User: The target is a bacterial DUF5615 domain-containing protein.

Target sequence: MRILLDECIDRRFAKDIEGHEVLTVPQAGWAGIKNGELLSRAQLQFDTFVTMDRNLAFQQNIRQFTIAVIVLHAATNRLKDLRPLLPKLQLLLSTAPKGQVSSVGLD

Starting antibody Fv, each chain numbered sequentially: VH: QVQLQESGPGLVKPSQTLSLTCSFSGFSLSTPLNGVGWIRQPSGKGLEWLAHISSNDFKSYNPSLKSRLTISKDTSKNQVSLKITSVTAADTAVYFCAHSTEAGRYLAYWGQGTLVTVSS VL: DIQMTQSTSSLSASVGDRVTITCRASQSVYKRFNWYQQKPGKAVKLLIYYTSYLASGVPSRFSGSGSGTDYTLTISSLQQEDFATYFCQQDDKSTVTFGQGTKLEIK

The predicted pose of the binder on its target:
Amino acid sequence: MRILLDECIDRRFAKDIEGHEVLTVPQAGWAGIKNGELLSRAQLQFDTFVTMDRNLAFQQNIRQFTIAVIVLHAATNRLKDLRPLLPKLQLLLSTAPKGQVSSVGLD
Amino acid sequence: QVQLQESGPGLVKPSQTLSLTCSFSGFSLSTPLNGVGWIRQPSGKGLEWLAHISSNDFKSYNPSLKSRLTISKDTSKNQVSLKITSVTAADTAVYFCAHSTEAGRYLAYWGQGTLVTVSS
Amino acid sequence: DIQMTQSTSSLSASVGDRVTITCRASQSVYKRFNWYQQKPGKAVKLLIYYTSYLASGVPSRFSGSGSGTDYTLTISSLQQEDFATYFCQQDDKSTVTFGQGTKLEIK
């Protein structure tokens, strides 16, 4: 799948996600673009957007997009705190529904 | 101007490995959101996608052919290569390479194609 | 694998006609749906990407629409240069498949 990582996520985490084509928001040339406009662009080319922004989970307008949203629940955006989520993230990537928000955390 | 040119052997014997090269200009695989795909077309038939390689070296293959396909890139030479092992008459086709300009797999610019015939 | 079906293999029309070419995917492709034009002796040309976006240099008489599994290419006023074979293509997730093609013949 084609996965877009939010710009606050460590770009080395993109390399840890195996079996998928993964880019960060800065690598796509979209640094600084806000969530609504970002999703409007990303849905044209990506299957899944991965973020740590928990407020996105409550937005009703996600249903209008053709992209799945996954919110990571980790203590920080550092690689040490993100890597423990990889097994659950990898499993969810195959099933996350487009136009919906899904969450990944240690608990 | 984006340009792509395929080169290949023209004729290949059955059971051998078919090697194809795509040489391109007007874009670089060192720049994000670029990729090269390979497509083939048997005479009088439709298009069959074979493989794609992105600027970040992510590779994807047609699942029905994956065991026989190898795609690679040489970013410094602006080249992408495709190998197809154990060829048969069914691999006779015109082979195209094409440029994808964003993370999507739509193929914005195509080469003219090169005919490869598999014959004893 | 997502199968792409163009139910019409050839179509005859006159210059000035409105022409519609249809394509069906075996499962939802979330508007990740593209159209190509192939003429003998010419490079394949991208016409439409992401259902409805016109590729660079494509005349405005070409348009695309659809959602889910059903997609259409429309030529609003057929020109003599539009004699060609038209292919639909999906690019959802990590696979790419093409329809069989529809040959458009001008009377």
């Amino acid at each position: 799948m084609r996965i877009l990582l939010d710009e606050c996520i460590d770009r080395r985490f993109a390399k840890d996600i195996e079996g998928h084509e993964v880019l960060t928001v800065p690598q796509a040339g979209w640094a600084g673009i806000k969530n609504g406009e970002l999703l409007s662009r990303a849905q044209l080319q990506f299957d899944t957007f991965v973020t740590m922004d928990r407020n996105l989970a409550f937005q009703q307008n996600i249903r209008q997009f053709t992209i799945a949203v996954i919110v990571l629940h980790a203590a920080t955006n550092r690689l040490k705190d993100l890597r423990p989520l990889l097994p659950k993230l990898q499993l969810l990537l195959s099933t996350a529904p487009k136009g919906q928000v899904s969450s990944v955390g240690l608990d | 101007q984006v340009q792509l040119q395929e080169s290949g052997p023209g004729l290949v014997k059955p059971s051998q490995t078919l090697s194809l090269t795509c040489s391109f200009s007007g874009f670089s695989l060192s720049t994000p959101l670029n990729g090269v795909g390979w497509i083939r077309q048997p005479s009088g038939k439709g298009l069959e996608w074979l493989a794609h390689i992105s600027s970040n070296d992510f590779k994807s293959y047609n699942p029905s052919l994956k065991s026989r396909l190898t795609i690679s890139k040489d970013t410094s030479k602006n080249q992408v290569s495709l190998k197809i092992t154990s060829v048969t008459a069914a691999d006779t086709a015109v082979y195209f390479c094409a440029h994808s300009t964003e993370a999507g797999r739509y193929l914005a610019y195509w080469g003219q194609g090169t005919l490869v015939t598999v014959s004893s | 694998d997502i199968q792409m079906t163009q139910s019409t293999s050839s179509l005859s029309a006159s210059v000035g006609d409105r022409v519609t070419i249809t394509c069906r995917a075996s499962q939802s492709v979330y508007k990740r749906f593209n159209w190509y034009q192939q003429k003998p002796g010419k490079a394949v040309k991208l016409l439409i990407y992401y259902t409805s976006y016109l590729a660079s240099g494509v005349p405005s008489r070409f348009s695309g629409s659809g959602s889910g599994t059903d997609y259409t290419l429309t030529i609003s006023s057929l020109q003599q240069e539009d004699f060609a074979t038209y292919f639909c293509q999906q690019d959802d997730k990590s696979t790419v498949t093409f329809g069989q093609g529809t040959k458009l013949e001008i009377k």

All structures and binding outcomes here are computed predictions rather than measurements. What do heavy L33G and E102R do together?

Advisor: Predicted affinity rises sharply. Heavy Gly33 gives up the leucine's packing against target Leu23 and Ala28. Heavy Glu102 reached only target Gln45, whereas the arginine lies against Ala28, Trp30 and Gln45 and hydrogen-bonds to the Ala28 backbone. Glycine may make room for the long arginine, though neither swap can be credited alone. This candidate becomes the reference.

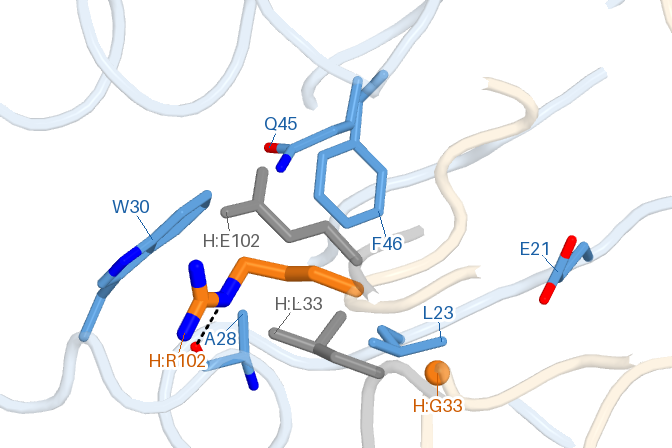
Heavy L33G and E102R, with old side chains gray, new ones orange, and target residues including Leu23, Ala28, Trp30 and Gln45 blue. The close-ups each come from a single predicted structure, whose polar contacts are dashed; the text goes by what most predictions agree on, which may be fewer bonds.

User: What about adding heavy P32H and A103I?

Advisor: Predicted affinity falls. Heavy His32 keeps the proline's contact with target Gln27 and adds Leu23, while heavy Ile103 adds target Arg2 to Glu21 and Phe46. However, heavy Arg102 stops packing against target Ala28, so the extra bulk may displace a useful neighbour. Neither swap is kept.

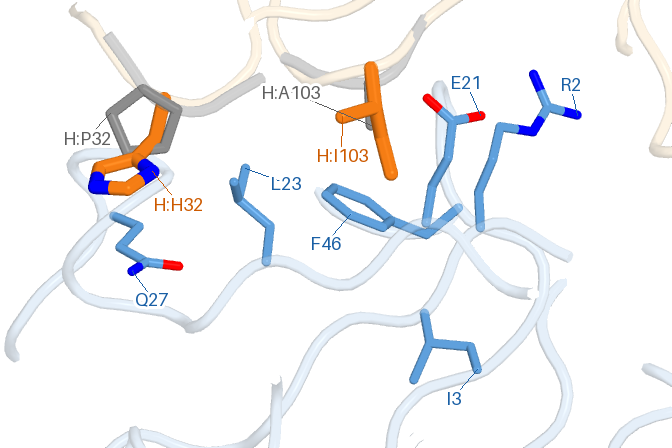
Heavy P32H and A103I near target Arg2, Glu21, Leu23, Gln27 and Phe46.

User: How does light Y50W fare?

Advisor: It brings a steep fall in predicted affinity. Light Tyr50 rests against target Gln43 and Leu44 and hydrogen-bonds to Thr66. Tryptophan shifts to Leu44 and Gln45, bonding to the Leu44 backbone instead. Heavy Arg102 also loses its packing, suggesting that the larger ring disturbs both chains' contacts. The reference keeps tyrosine.

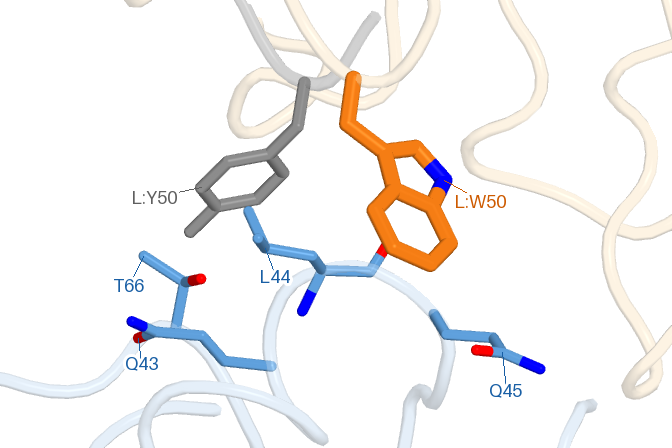
Light Y50W beside target Gln43, Leu44, Gln45 and Thr66.

User: And heavy R102Y?

Advisor: Predicted affinity falls, so arginine stays. The tyrosine still covers target Ala28 and Gln45, but loses Trp30 and the hydrogen bond to the Ala28 backbone. A flexible chain tipped with hydrogen-bond donors seems to suit this patch better than a rigid ring.

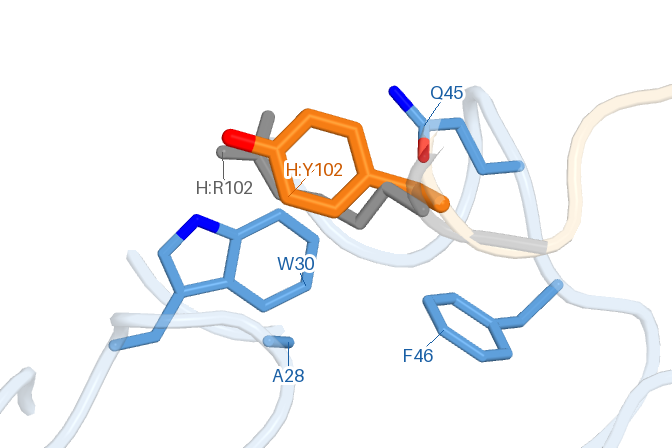
Heavy R102Y with target Ala28, Trp30, Gln45 and Phe46.

User: What happens with heavy R105N plus light Y30T?

Advisor: This candidate's predicted affinity falls. Heavy Arg105 forms a salt bridge with target Glu21, which the short, neutral asparagine cannot replace. Light Thr30 gains a hydrogen bond to target Lys98 but drops the tyrosine's contact with Thr66. The missing charge pair is a plausible cause, although either swap could contribute. Both are set aside.

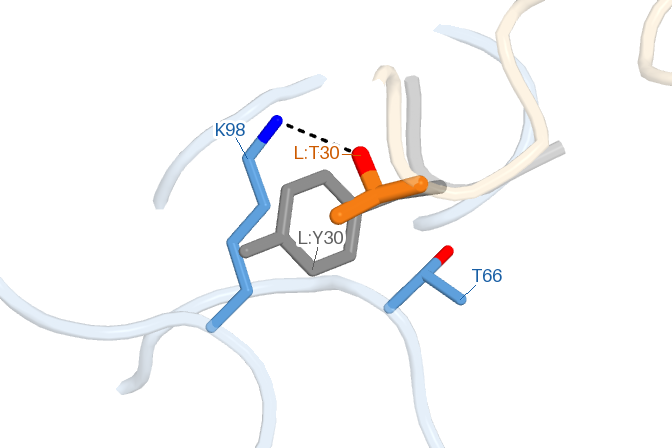
Light Y30T next to target Thr66 and Lys98.

User: What does heavy N56W do?

Advisor: Predicted affinity falls a long way. Heavy Asn56, in CDR-H2, only grazes target Glu21 and Val22. Tryptophan presses against both, reaches Leu23 and hydrogen-bonds to the Val22 backbone. Meanwhile heavy Phe58, Arg102 and Ala103 lose packing with target His20, Gln45 and Glu21, respectively. The local gain appears to cost the wider fit, and asparagine remains.

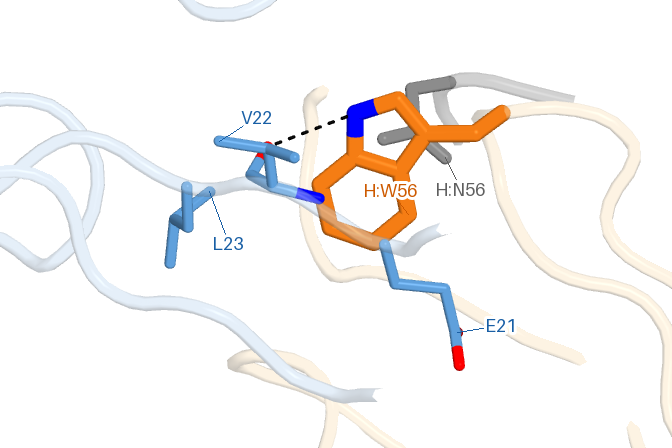
Heavy N56W alongside target Glu21, Val22 and Leu23.

User: How about light R32I?

Advisor: There is a large fall in predicted affinity. Light Arg32, in CDR-L1, hydrogen-bonds to the backbones of target Gln43, Phe46 and Thr66. Isoleucine has no side-chain donors and merely brushes target Lys98. Heavy Arg105 also loses its salt bridge to target Glu21. Light Arg32 stays, its bonds apparently outweighing its closeness to the positive target residues Arg2 and Lys98.

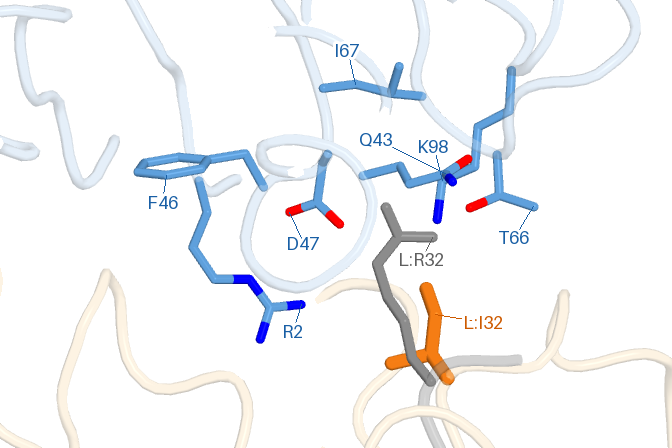
Light R32I among target Arg2, Gln43, Phe46, Asp47, Thr66 and Lys98.

User: And the candidate with heavy F58R?

Advisor: Its predicted affinity falls. Like the phenylalanine, arginine lies along target Gly19, His20 and Glu21, and it adds hydrogen bonds to the first two backbones. Elsewhere, heavy Arg102 loses its bond to target Ala28. New polar bonds must compete with water, so they may not repay that loss or replace a flat aromatic face. The reference is unchanged.

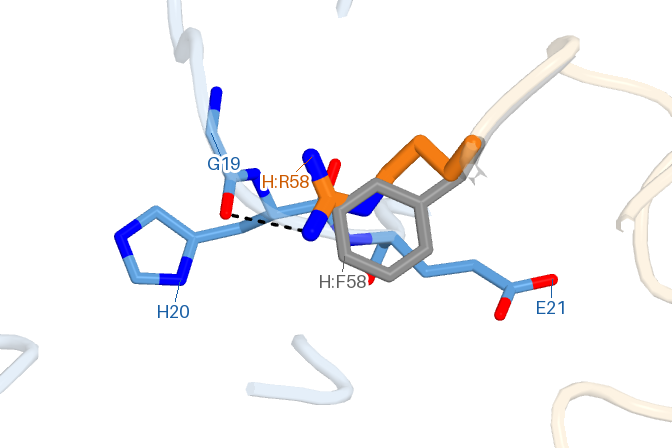
Heavy F58R against target Gly19, His20 and Glu21.

User: What comes of heavy G33L with R102P?

Advisor: Predicted affinity falls, and neither swap carries forward. Heavy Leu33 regains its packing with target Leu23 and Ala28, but heavy Pro102 hardly reaches target Gln45 and loses the arginine's hold on Ala28 and Trp30. Heavy Ala103 also comes away from target Glu21 and Phe46. Proline may constrain CDR-H3 awkwardly, though its effect is not isolated.

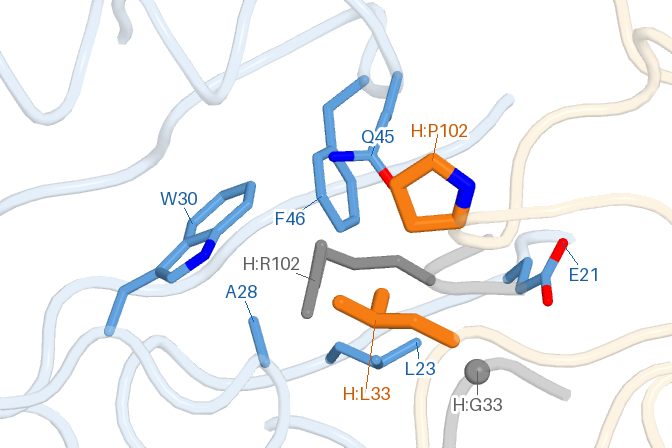
Heavy G33L and R102P near target Leu23, Ala28, Trp30 and Gln45.

User: What about light Y50F?

Advisor: Predicted affinity falls. The ring still sits against target Gln43 and Leu44, but without the hydroxyl it cannot hydrogen-bond to Thr66. No other contact changes, which points to that bond as useful. Tyrosine is retained.

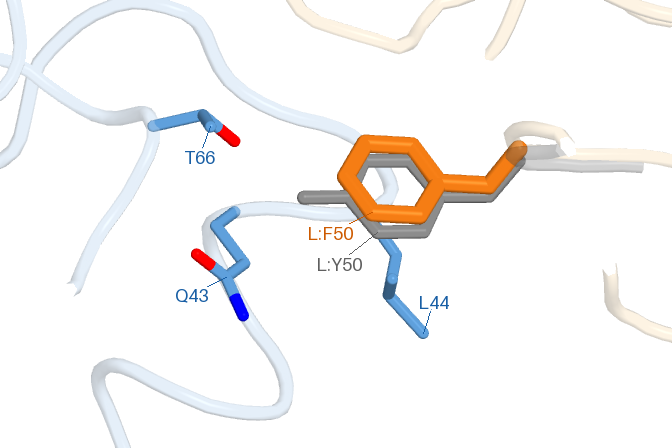
Light Y50F with target Gln43, Leu44 and Thr66.

User: And light Y50F combined with heavy F58V?

Advisor: Against the reference, predicted affinity falls here too. The bond to target Thr66 is again missing, and the smaller heavy Val58 reaches target His20 and Glu21 but no longer Gly19. Since light Y50F is unfavourable alone, the valine's share is unclear. Both swaps are dropped.

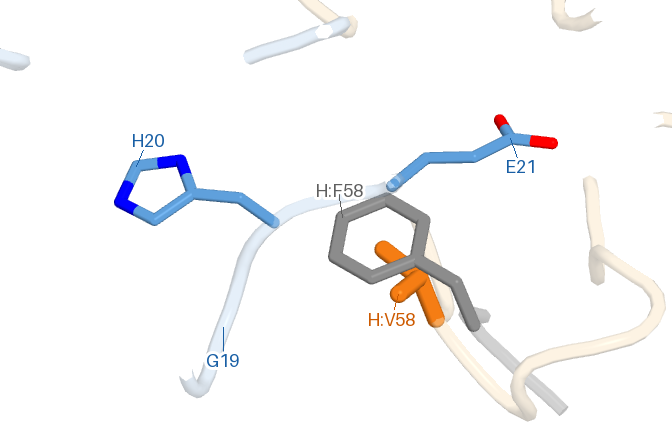
Heavy F58V beside target Gly19, His20 and Glu21.

User: How does heavy G104S do?

Advisor: Predicted affinity rises. Heavy Gly104, in CDR-H3, only skims target Arg2 and Gln45, whereas serine settles against Gln45. Heavy Arg105 gains packing with target Arg2, although heavy Arg102 loses its own with Gln45. A small polar side chain may fill a little spare space or steady the loop. This candidate is the new reference.

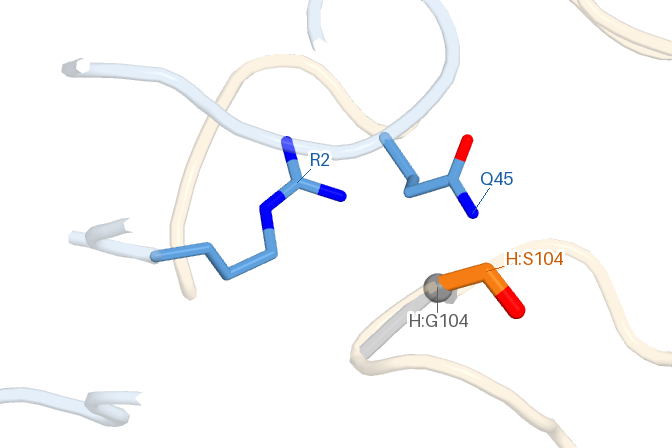
Heavy G104S near target Arg2 and Gln45.

User: What does heavy S104D do from there?

Advisor: Predicted affinity falls sharply. Aspartate touches target Gln45 as serine does, but neighbouring heavy Arg105 switches its salt bridge from target Glu21 to Asp47 and sits near the positive Arg2. Heavy Arg102 also loses packing with target Ala28. The added charge or size may rearrange the loop's contacts. Serine stays.

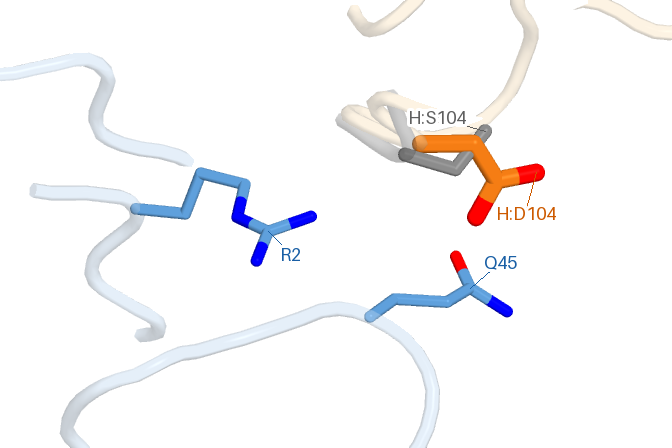
Heavy S104D with target Arg2 and Gln45.

User: And light S94G?

Advisor: The swap gives a rise in predicted affinity and joins the reference. Light Ser94, in CDR-L3, has no consistent target contact, and glycine only brushes target Arg2 and Asp47, so the benefit is probably indirect. Light Asp91 gains a salt bridge to target Arg2, light Arg32 meets target Lys98, and heavy Arg102 recovers target Gln45. Glycine's backbone freedom may help these residues settle.

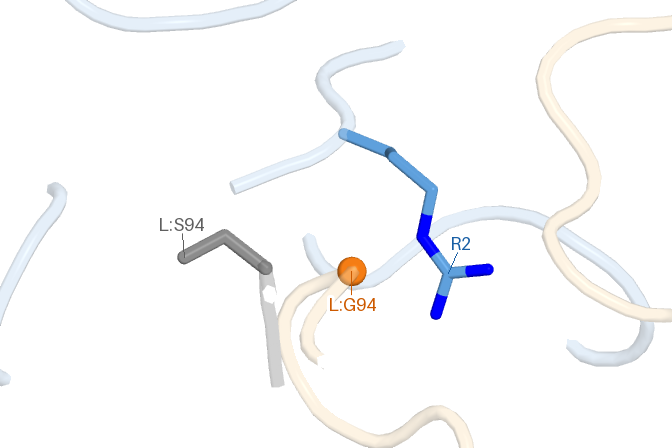
Light S94G near target Arg2.

User: What happens with heavy S104T and light Y50V?

Advisor: Predicted affinity falls steeply. Heavy Thr104 makes only faint contact with target Gln45, where serine packed. Light Val50 keeps target Leu44 but loses the tyrosine's hydrogen bonds, which in this reference reach both Gln43 and Thr66. Heavy Arg102 also leaves target Trp30 and Gln45. This fits the earlier cost of replacing light Tyr50, though threonine may contribute. Neither is kept.

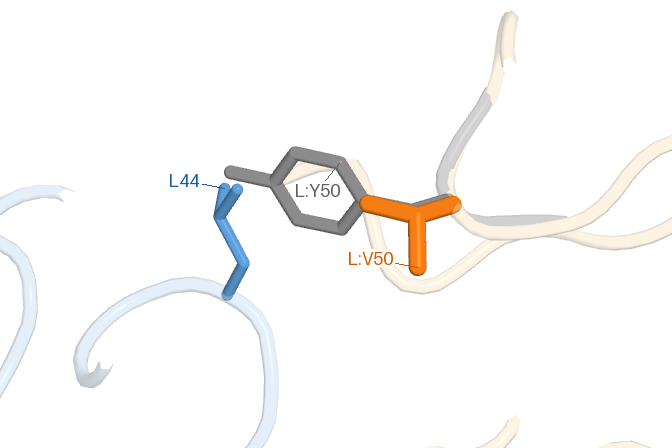
Light Y50V beside target Leu44, with the old binder superimposed on the new pose.

User: How about heavy S104Y?

Advisor: A large fall in predicted affinity follows. Tyrosine keeps the contact with target Gln45 and adds a hydrogen bond to it. However, heavy Arg102 loses packing with target Ala28, and the light Lys93 backbone loses its bond to target Asp47. The ring is probably too bulky here, and the reference keeps serine.

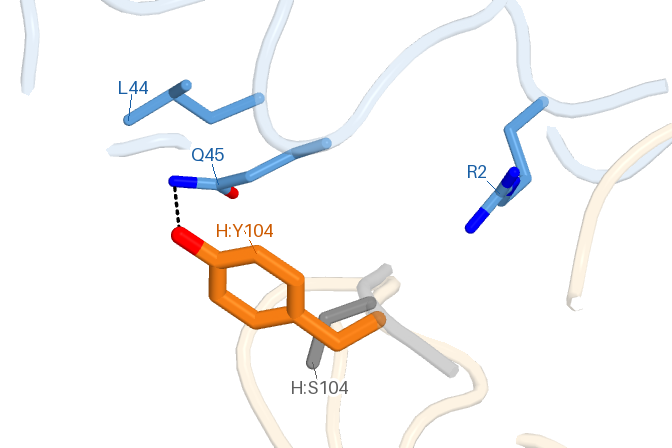
Heavy S104Y among target Arg2, Leu44 and Gln45.

User: And heavy G33D?

Advisor: Predicted affinity falls heavily, so glycine remains. Heavy Gly33 grazes target Glu21 and Leu23, and aspartate touches Leu23, Gln27 and Ala28 just as lightly. These contacts do not explain so large a change. A charge may be costly beside this partly nonpolar patch, or CDR-H1 may need glycine's flexibility.

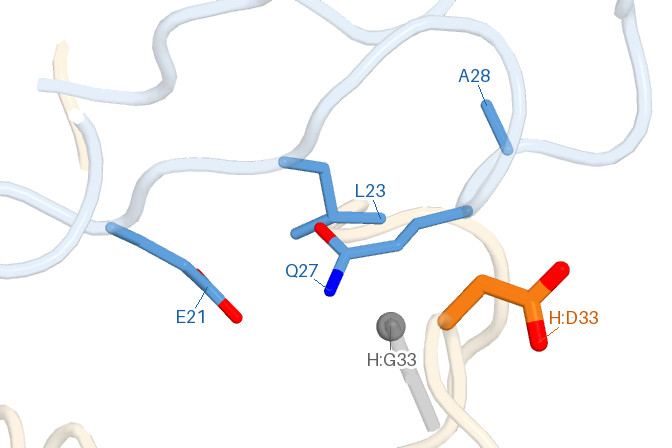
Heavy G33D near target Glu21, Leu23, Gln27 and Ala28.

User: Which candidate ranks highest overall?

Advisor: The one carrying heavy L33G, E102R and G104S with light S94G, whose predicted affinity is far above that of the start.

Its sequence: VH: QVQLQESGPGLVKPSQTLSLTCSFSGFSLSTPGNGVGWIRQPSGKGLEWLAHISSNDFKSYNPSLKSRLTISKDTSKNQVSLKITSVTAADTAVYFCAHSTRASRYLAYWGQGTLVTVSS VL: DIQMTQSTSSLSASVGDRVTITCRASQSVYKRFNWYQQKPGKAVKLLIYYTSYLASGVPSRFSGSGSGTDYTLTISSLQQEDFATYFCQQDDKGTVTFGQGTKLEIK

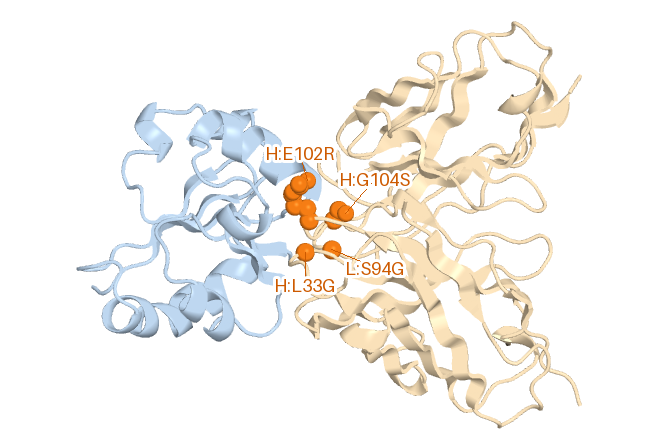
The whole final complex, with the target pale blue, the binder pale orange and side chains that differ from the start as orange spheres.

User: What does this target want from a binder?

Advisor: The predictions favour arginines that reach the target's backbone: heavy Arg102 at target Ala28, and light Arg32 at target Gln43, Phe46 and Thr66. They also favour two aromatic rings, heavy Phe58 along target Gly19 to Glu21, and light Tyr50 on target Gln43 and Leu44 with its hydroxyl bonded to Thr66. Salt bridges complete the modelled interface, pairing heavy Arg105, light Asp91 and light Asp92 with target Glu21, Arg2 and Lys98, respectively.

Around these, small residues do best: glycine at heavy 33 and light 94, and serine at heavy 104. The predictions argue against aspartate at heavy 33 or 104, large rings at heavy 56 or 104, and tryptophan at light 50. On this surface, a bigger side chain that gains contacts of its own often costs others theirs.